Biochemist: Which surface of the target does this nanobody cover?

Structural biologist: It covers a stretch of beta strands and the neighbouring helices on a MoaD/ThiS family protein from Sphingomonadaceae. Every structure here is predicted, and every binding outcome is inferred from those structures, with nothing measured.

Biochemist: The target sequence is: MTEVQIELCGRLADQLGRQISAVVPDRGLAVEGLLATLSTTFPPLEVPIASGRIKVCVNDEIVSQDYVVQPQDEVALFPPVSGG

The starting nanobody is: DVQLVESGGGLVQPGGSLRLSCAASGRTVSTLGMGWFRQAPGKAREFVVAITPLGFTADAVSLEGRFTISRDNAKNTVYLQINSLRPEDTAVYYCASGNLGPYVIPHSEKFYDYWGQGTLVTVSS

Modelled complex:
Amino acid sequence: MTEVQIELCGRLADQLGRQISAVVPDRGLAVEGLLATLSTTFPPLEVPIASGRIKVCVNDEIVSQDYVVQPQDEVALFPPVSGG
Amino acid sequence: DVQLVESGGGLVQPGGSLRLSCAASGRTVSTLGMGWFRQAPGKAREFVVAITPLGFTADAVSLEGRFTISRDNAKNTVYLQINSLRPEDTAVYYCASGNLGPYVIPHSEKFYDYWGQGTLVTVSS
Repeated sequence: MTEVQIELCGRLADQLGRQISAVVPDRGLAVEGLLATLSTTFPPLEVPIASGRIKVCVNDEIVSQDYVVQPQDEVALFPPVSGG
Repeated sequence: DVQLVESGGGLVQPGGSLRLSCAASGRTVSTLGMGWFRQAPGKAREFVVAITPLGFTADAVSLEGRFTISRDNAKNTVYLQINSLRPEDTAVYYCASGNLGPYVIPHSEKFYDYWGQGTLVTVSS
């Protein structure tokens, strides 16, 4: 298990702070698993994650839920765009 | 209800090392997320390092690995080891705890519910 630092952007940062750390297996963790862990930890993320509206960037590229995050990856989460 | 008491602060020389202690009561430290924050004069309090209930740790990258948290469950105490001290490390150091998940450490102080009084570390130059 090792640490991955995750940047939270936009209104996610307003709700949860700009940075969190997540512990992942040394072999990596799929984005889907990372999002499930965050949803369990932070109730405000439960609905956005379940609806598939959170964008995940790894090393400045948007990735799918099948992407396996590695310990050295730079991860950022972006909130859904909502109409007011 | 958790009470946290920091100790071990003081005046140290640059390049030195210091170990701070945080004695907890009310709950067992192995069931809590525990962390250290610091506040330099005139600045916001900032995240230093924390440990999850399962024993996983994360530190602020800007601190270059000079700060290490450890836990002694038998003494219900967490420690902050500070190495290679610099004048910019001068701050009040706070122990904090929260109901953190086993695999996630928030860096924002809003997720830490209980705080000690702080202990001052002064690094003279």

Numbering runs sequentially along each chain, without an antibody scheme. What happens with P to D at position 106 and K to Y at position 110 of the binder?

Structural biologist: Both sit in CDR3. P106 grazes target Q19, I20 and F42, while K110 hydrogen-bonds to the backbone of target D14 and Q15. The mutant ranks far worse than the start, our incumbent, and cannot be placed reliably on the target. Losing proline's rigidity or lysine's hydrogen bonds could be responsible.

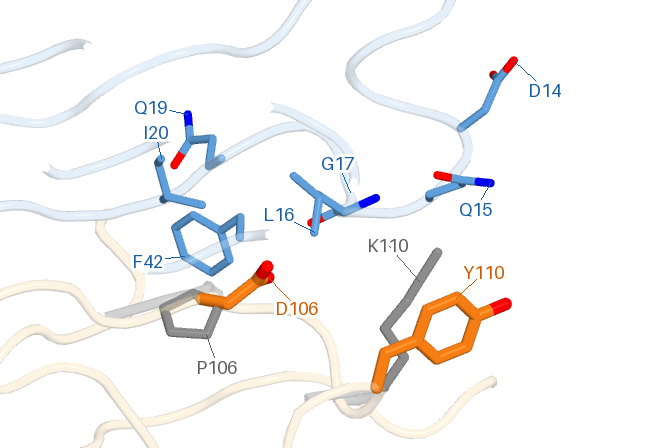
P to D at position 106 and K to Y at position 110 near target D14, Q15 and Q19, with old side chains gray, new ones orange and target residues blue. Dashes in these pictures mark polar contacts in a single prediction; the description keeps to bonds found in a majority of the models.

Biochemist: What about F to Y at position 56 and A to L at position 58?

Structural biologist: In CDR2, F56 rests against target M1 and V23, and A58 against target E3. The pair is predicted to weaken binding greatly, leaving no trustworthy pose. Either the hydroxyl or the larger leucine may fit poorly against the strands.

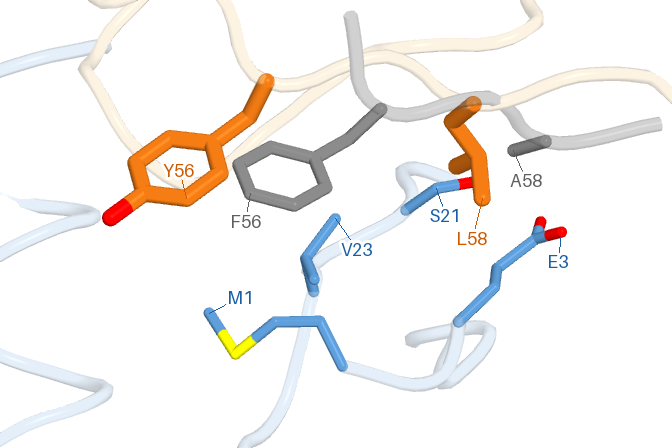
F to Y at position 56 and A to L at position 58, near target M1, E3 and V23.

Biochemist: And P to V at position 106, H to F at position 107 and F to N at position 111?

Structural biologist: Beside P106's light contacts, H107 pairs backbones with target Q19, lies against Q19 and I20, and hydrogen-bonds to S21. F111 covers target L16 and F42. This ranks far worse, with no dependable complex. Phenylalanine cannot supply histidine's side-chain hydrogen bond, and asparagine suits a greasy patch poorly, though no single cause is isolated.

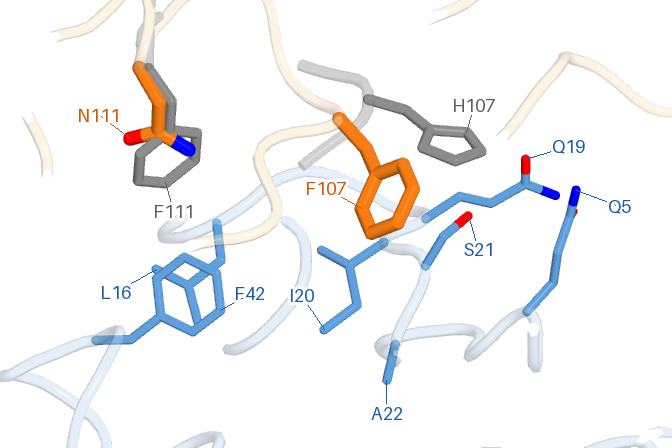
H to F at position 107 and F to N at position 111, overlaid on the incumbent's pose near target L16, S21 and F42.

Biochemist: What does I to D at position 105 do?

Structural biologist: I105 makes a backbone-to-backbone hydrogen bond with target S21. Predicted binding weakens sharply, and the binder's placement becomes uncertain. Aspartate has the same backbone, so its charge or the lost hydrophobic bulk probably unsettles the loop.

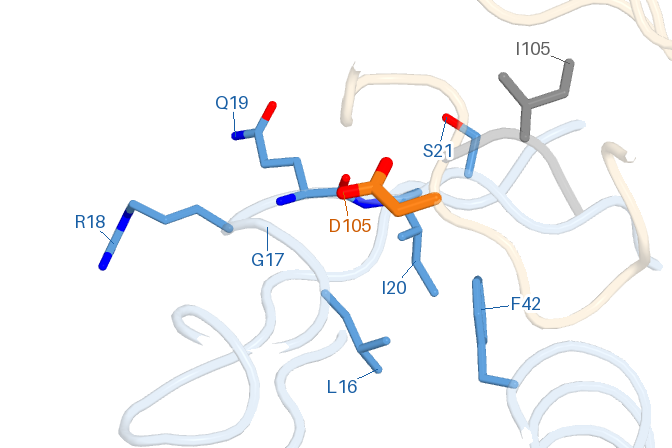
I to D at position 105, overlaid on the incumbent's pose near target Q19, I20 and S21.

Biochemist: How about F to Y at position 56 with I to S at position 105?

Structural biologist: F56 meets target M1 and V23, and I105 pairs with target S21. The mutant ranks far worse, again without a reliable pose. That fits a need for hydrophobic bulk at position 105, but the tyrosine could also be responsible.

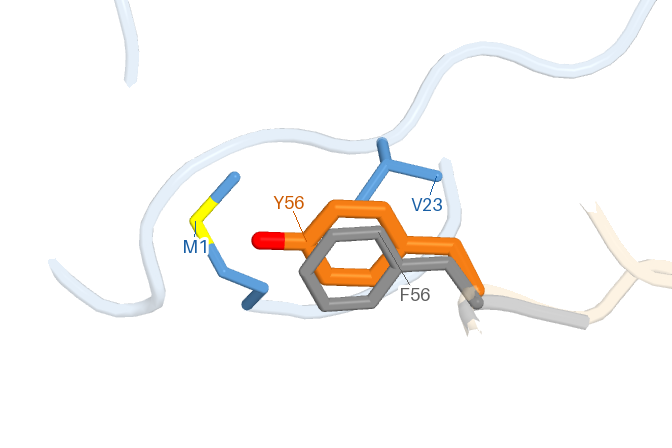
F to Y at position 56, overlaid on the incumbent's pose beside target M1 and V23.

Biochemist: And D to L at position 59?

Structural biologist: D59, in CDR2, has a backbone hydrogen bond to target Q5 and sits near target E3, another negative charge. The ranking is essentially unchanged, so the start stays. L59 keeps the bond, but binder A58 loses contact with E3. Removing the repulsion with leucine is apparently not enough.

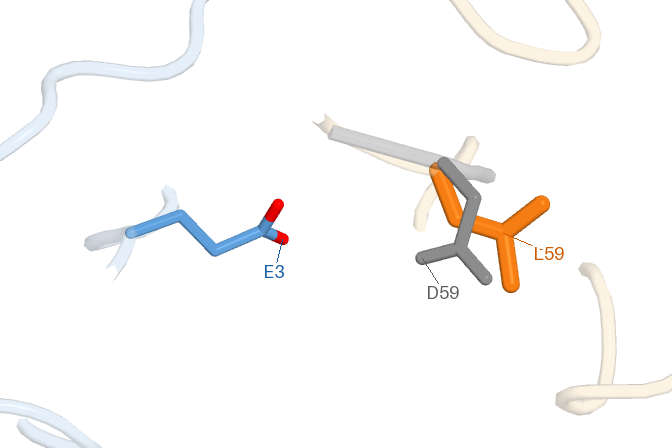
D to L at position 59, beside target E3.

Biochemist: What about D to T at position 59 with V to I at position 104?

Structural biologist: D59 has those same neighbours, and V104 in CDR3 rests on target L38, T41 and F42. This ranks better and becomes the incumbent. T59 keeps the Q5 bond without the charge, while I104 adds target A22 and T37. Fuller packing and reduced repulsion may both contribute.

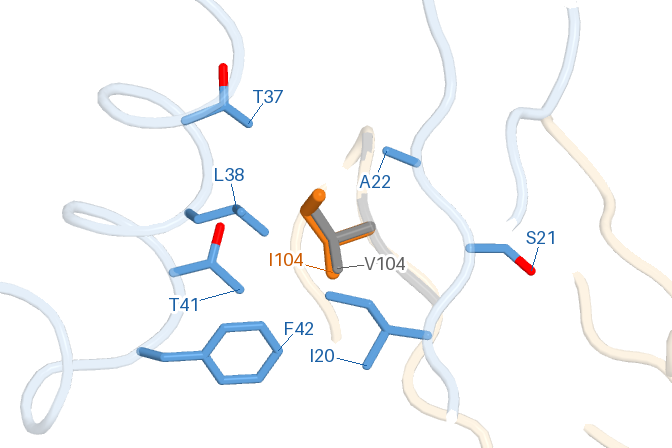
V to I at position 104, among target A22, T37, L38, T41 and F42.

Biochemist: Next, T to N at position 52 and F to I at position 56?

Structural biologist: T52 in CDR2 has no consistent target contact, and F56 lies on target M1 and V23. The pair is predicted to strengthen binding and is carried forward. N52 brushes V23, and I56 adds target E3. Binder L100 gains target F42, while binder V61 and Y103 stop packing against target Q5 and V23, respectively. The interface may settle differently, but neither replacement earns sole credit.

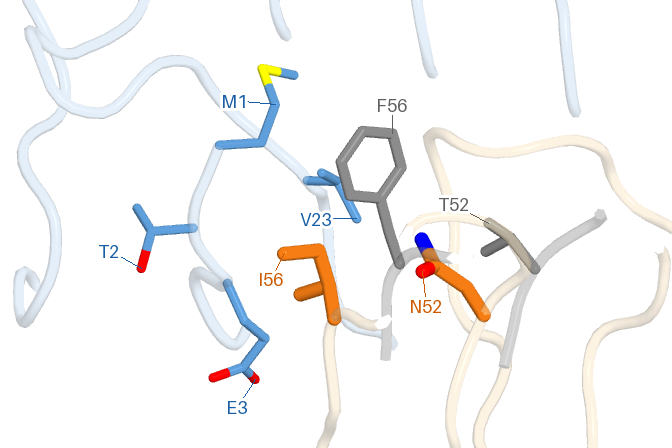
F to I at position 56 and T to N at position 52, near target M1, E3 and V23.

Biochemist: What does K to R at position 110 do?

Structural biologist: K110 hydrogen-bonds to the backbone of target D14 and Q15 and now leans on L16. The mutant ranks level with the incumbent, so lysine stays. Arginine keeps both bonds without the L16 contact, suggesting that either donor serves.

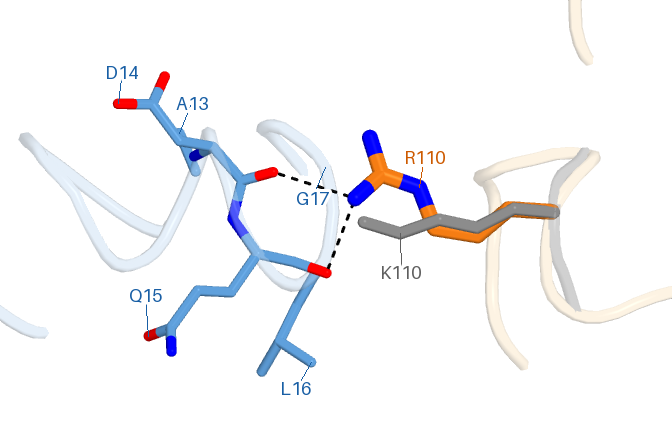
K to R at position 110, beside target D14, Q15 and L16.

Biochemist: And T to D at position 59 with F to L at position 111?

Structural biologist: T59 bonds to target Q5, and F111 covers target L16 and F42. Together they rank far worse. D59 keeps its bond, but L111 reaches only L16, and binder K110 loses target Q15 and L16. Returning a negative charge near target E3 may be costly, as may the thinner packing.

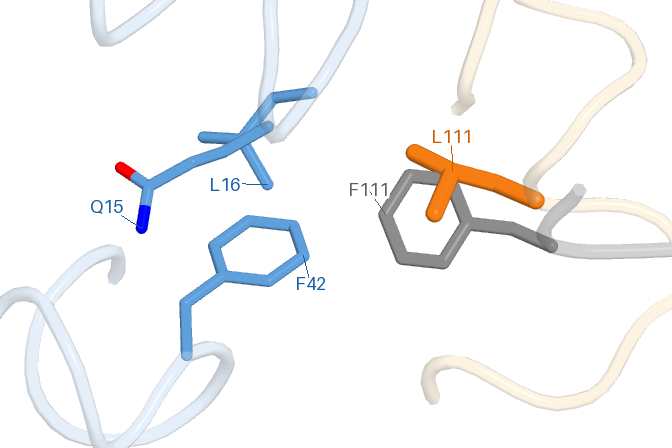
F to L at position 111, near target Q15, L16 and F42.

Biochemist: What about I to L at position 56, A to V at position 58 and Y to F at position 103?

Structural biologist: I56 touches target M1, E3 and V23, and A58 touches E3. Y103 in CDR3 rests on M1 and pairs backbones with V23. Binding is predicted to weaken greatly. L56 retains only V23, and binder L100 leaves target F42, although V58, F103 and I104 gain packing on target S21, V23 and L38, respectively. Poorer coverage by position 56 or crowding at 58 may outweigh those gains.

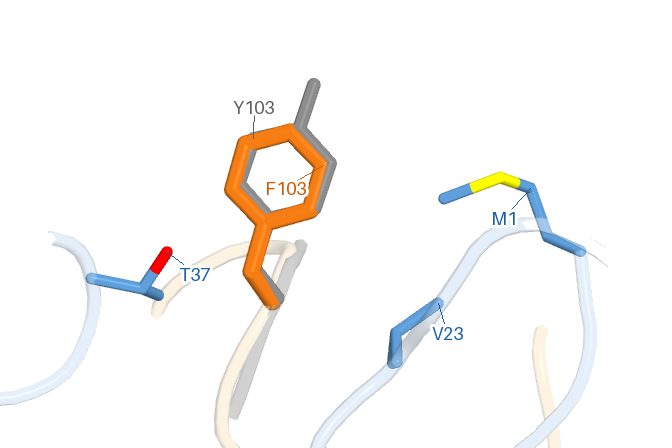
Y to F at position 103, near target M1, V23 and T37.

Biochemist: And F to L at position 111 alone?

Structural biologist: F111 sits on target L16 and F42. The ranking hardly moves, and the incumbent stands. Leucine keeps both contacts, though binder K110 again loses target Q15 and L16. This points to aspartate at position 59 as the earlier liability, at least alongside L111.

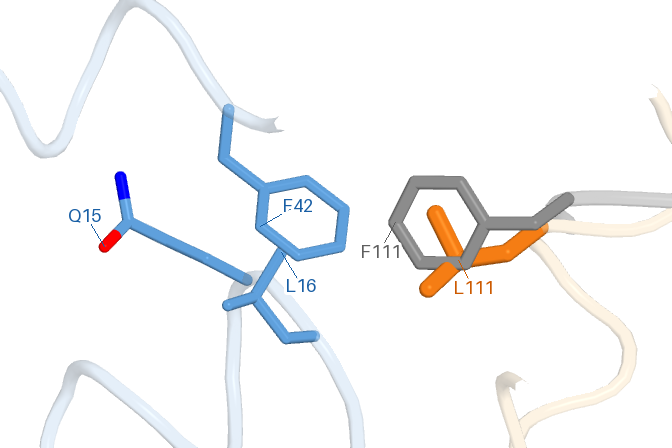
F to L at position 111, with target Q15, L16 and F42.

Biochemist: What happens with G to N at position 98?

Structural biologist: G98, in CDR3, makes no lasting contact with the target. The mutant ranks better and takes over as incumbent. N98 makes none either, and binder K110 slips off target L16, so the contacts do not explain the gain.

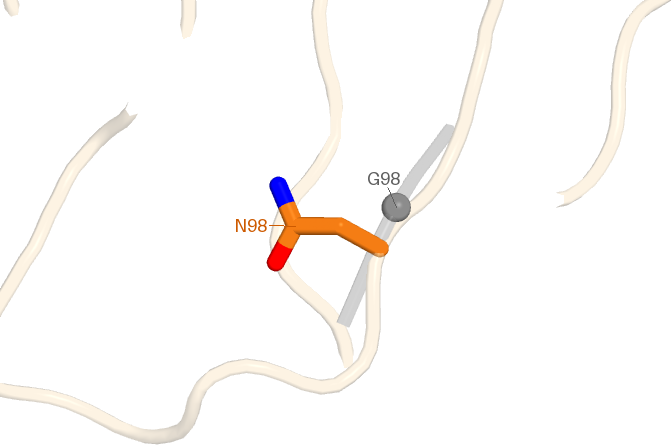
G to N at position 98, with no target residue close enough to draw.

Biochemist: And P to A at position 102?

Structural biologist: P102 in CDR3 only skims target V23. Predicted binding is about the same, and proline is retained. Alanine skims V23 too, so the ring seems dispensable here.

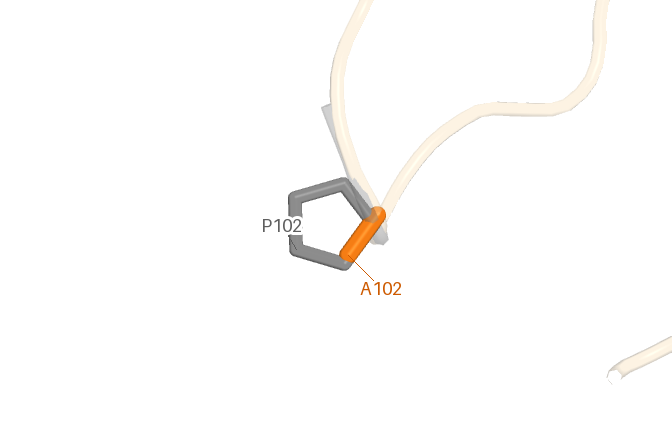
P to A at position 102, with no target residue near enough to show.

Biochemist: How about I to A at position 56 with Y to F at position 103?

Structural biologist: I56 spans target M1, E3 and V23, while Y103 touches M1 and bonds to V23's backbone. This mutant ranks far worse. F103 preserves both interactions and binder K110 regains target L16, but A56 reaches only V23. Lost packing at position 56 is plausible as the cause, though both mutants that alter I56 also carry F103.

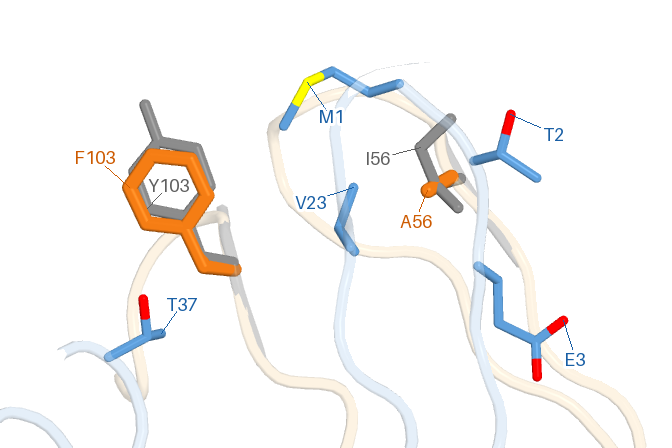
Y to F at position 103 and I to A at position 56, near target M1, E3 and V23.

Biochemist: What about Y to L at position 103, I to L at position 104 and F to L at position 111?

Structural biologist: Y103 engages target M1 and V23, I104 meets target A22, T37, T41 and F42, and F111 covers target L16 and F42. The trio is predicted to strengthen binding, giving a new incumbent. L103 keeps the V23 backbone bond and trades M1 for T37, while L104 adds target I20 and L38. L111 holds both contacts, and binder K110 loses its bond to target Q15. Since L111 alone makes little difference, a better fit at 103 or 104 is the likelier reason.

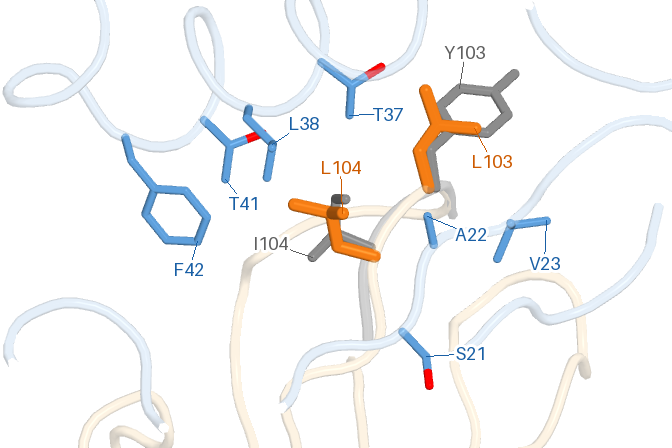
I to L at position 104 and Y to L at position 103, near target V23, T37, L38 and F42.

Biochemist: And A to I at position 58?

Structural biologist: A58 rests against target E3. The replacement ranks worse and is dropped. I58 adds target S21, but binder I56 loses target M1 and binder T59 loses its bond to target Q5. The extra bulk probably displaces its CDR2 neighbours.

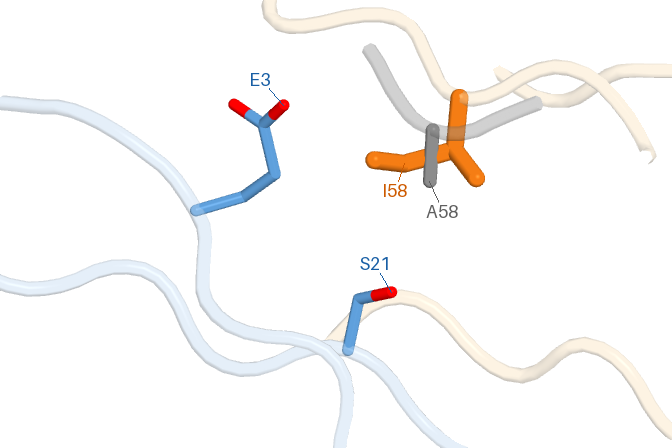
A to I at position 58, beside target E3 and S21.

Biochemist: Which design comes out best overall?

Structural biologist: The incumbent, carrying N52, I56, T59, N98, L103, L104 and L111. It ranks far better than the start, and its interface is predicted with confidence.

Its sequence is: DVQLVESGGGLVQPGGSLRLSCAASGRTVSTLGMGWFRQAPGKAREFVVAINPLGITATAVSLEGRFTISRDNAKNTVYLQINSLRPEDTAVYYCASNNLGPLLIPHSEKLYDYWGQGTLVTVSS

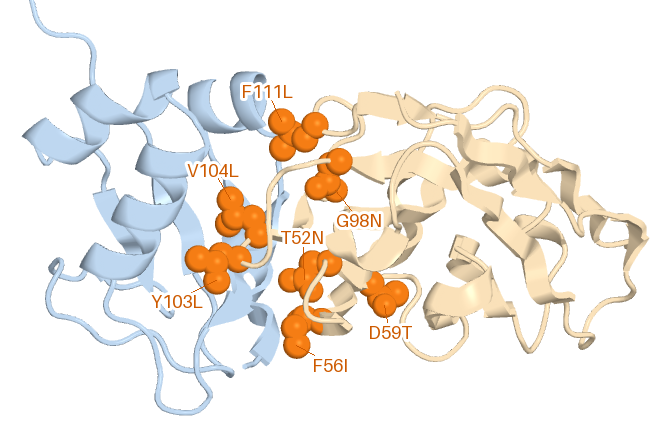
The whole final complex, with the target pale blue, the binder pale orange and side chains that differ from the start as orange spheres.

Biochemist: So what does this target want from a binder?

Structural biologist: The predictions favor a CDR3 that pairs with the target's strand, the backbones of binder positions 103 and 105 bonding to target V23 and S21. Aliphatic side chains cover the adjoining hydrophobic surface, with L104 reaching from strand to helix and joining L100 and L111 around target F42. Position 111 accepts leucine or phenylalanine. H107 hydrogen-bonds to target S21, and lysine or arginine at 110 bonds to the backbone of target D14. Asparagine is preferred to glycine at 98, for reasons that remain unclear.

In CDR2, they favor isoleucine at 56 across target M1, E3 and V23, a small residue at 58 and an uncharged one at 59. They argue against aspartate at 105, bulk at 58 and a negative charge near target E3. The preferences at 52, 56, 103, 104 and 107 are less certain, because they rest on replacements made in combination.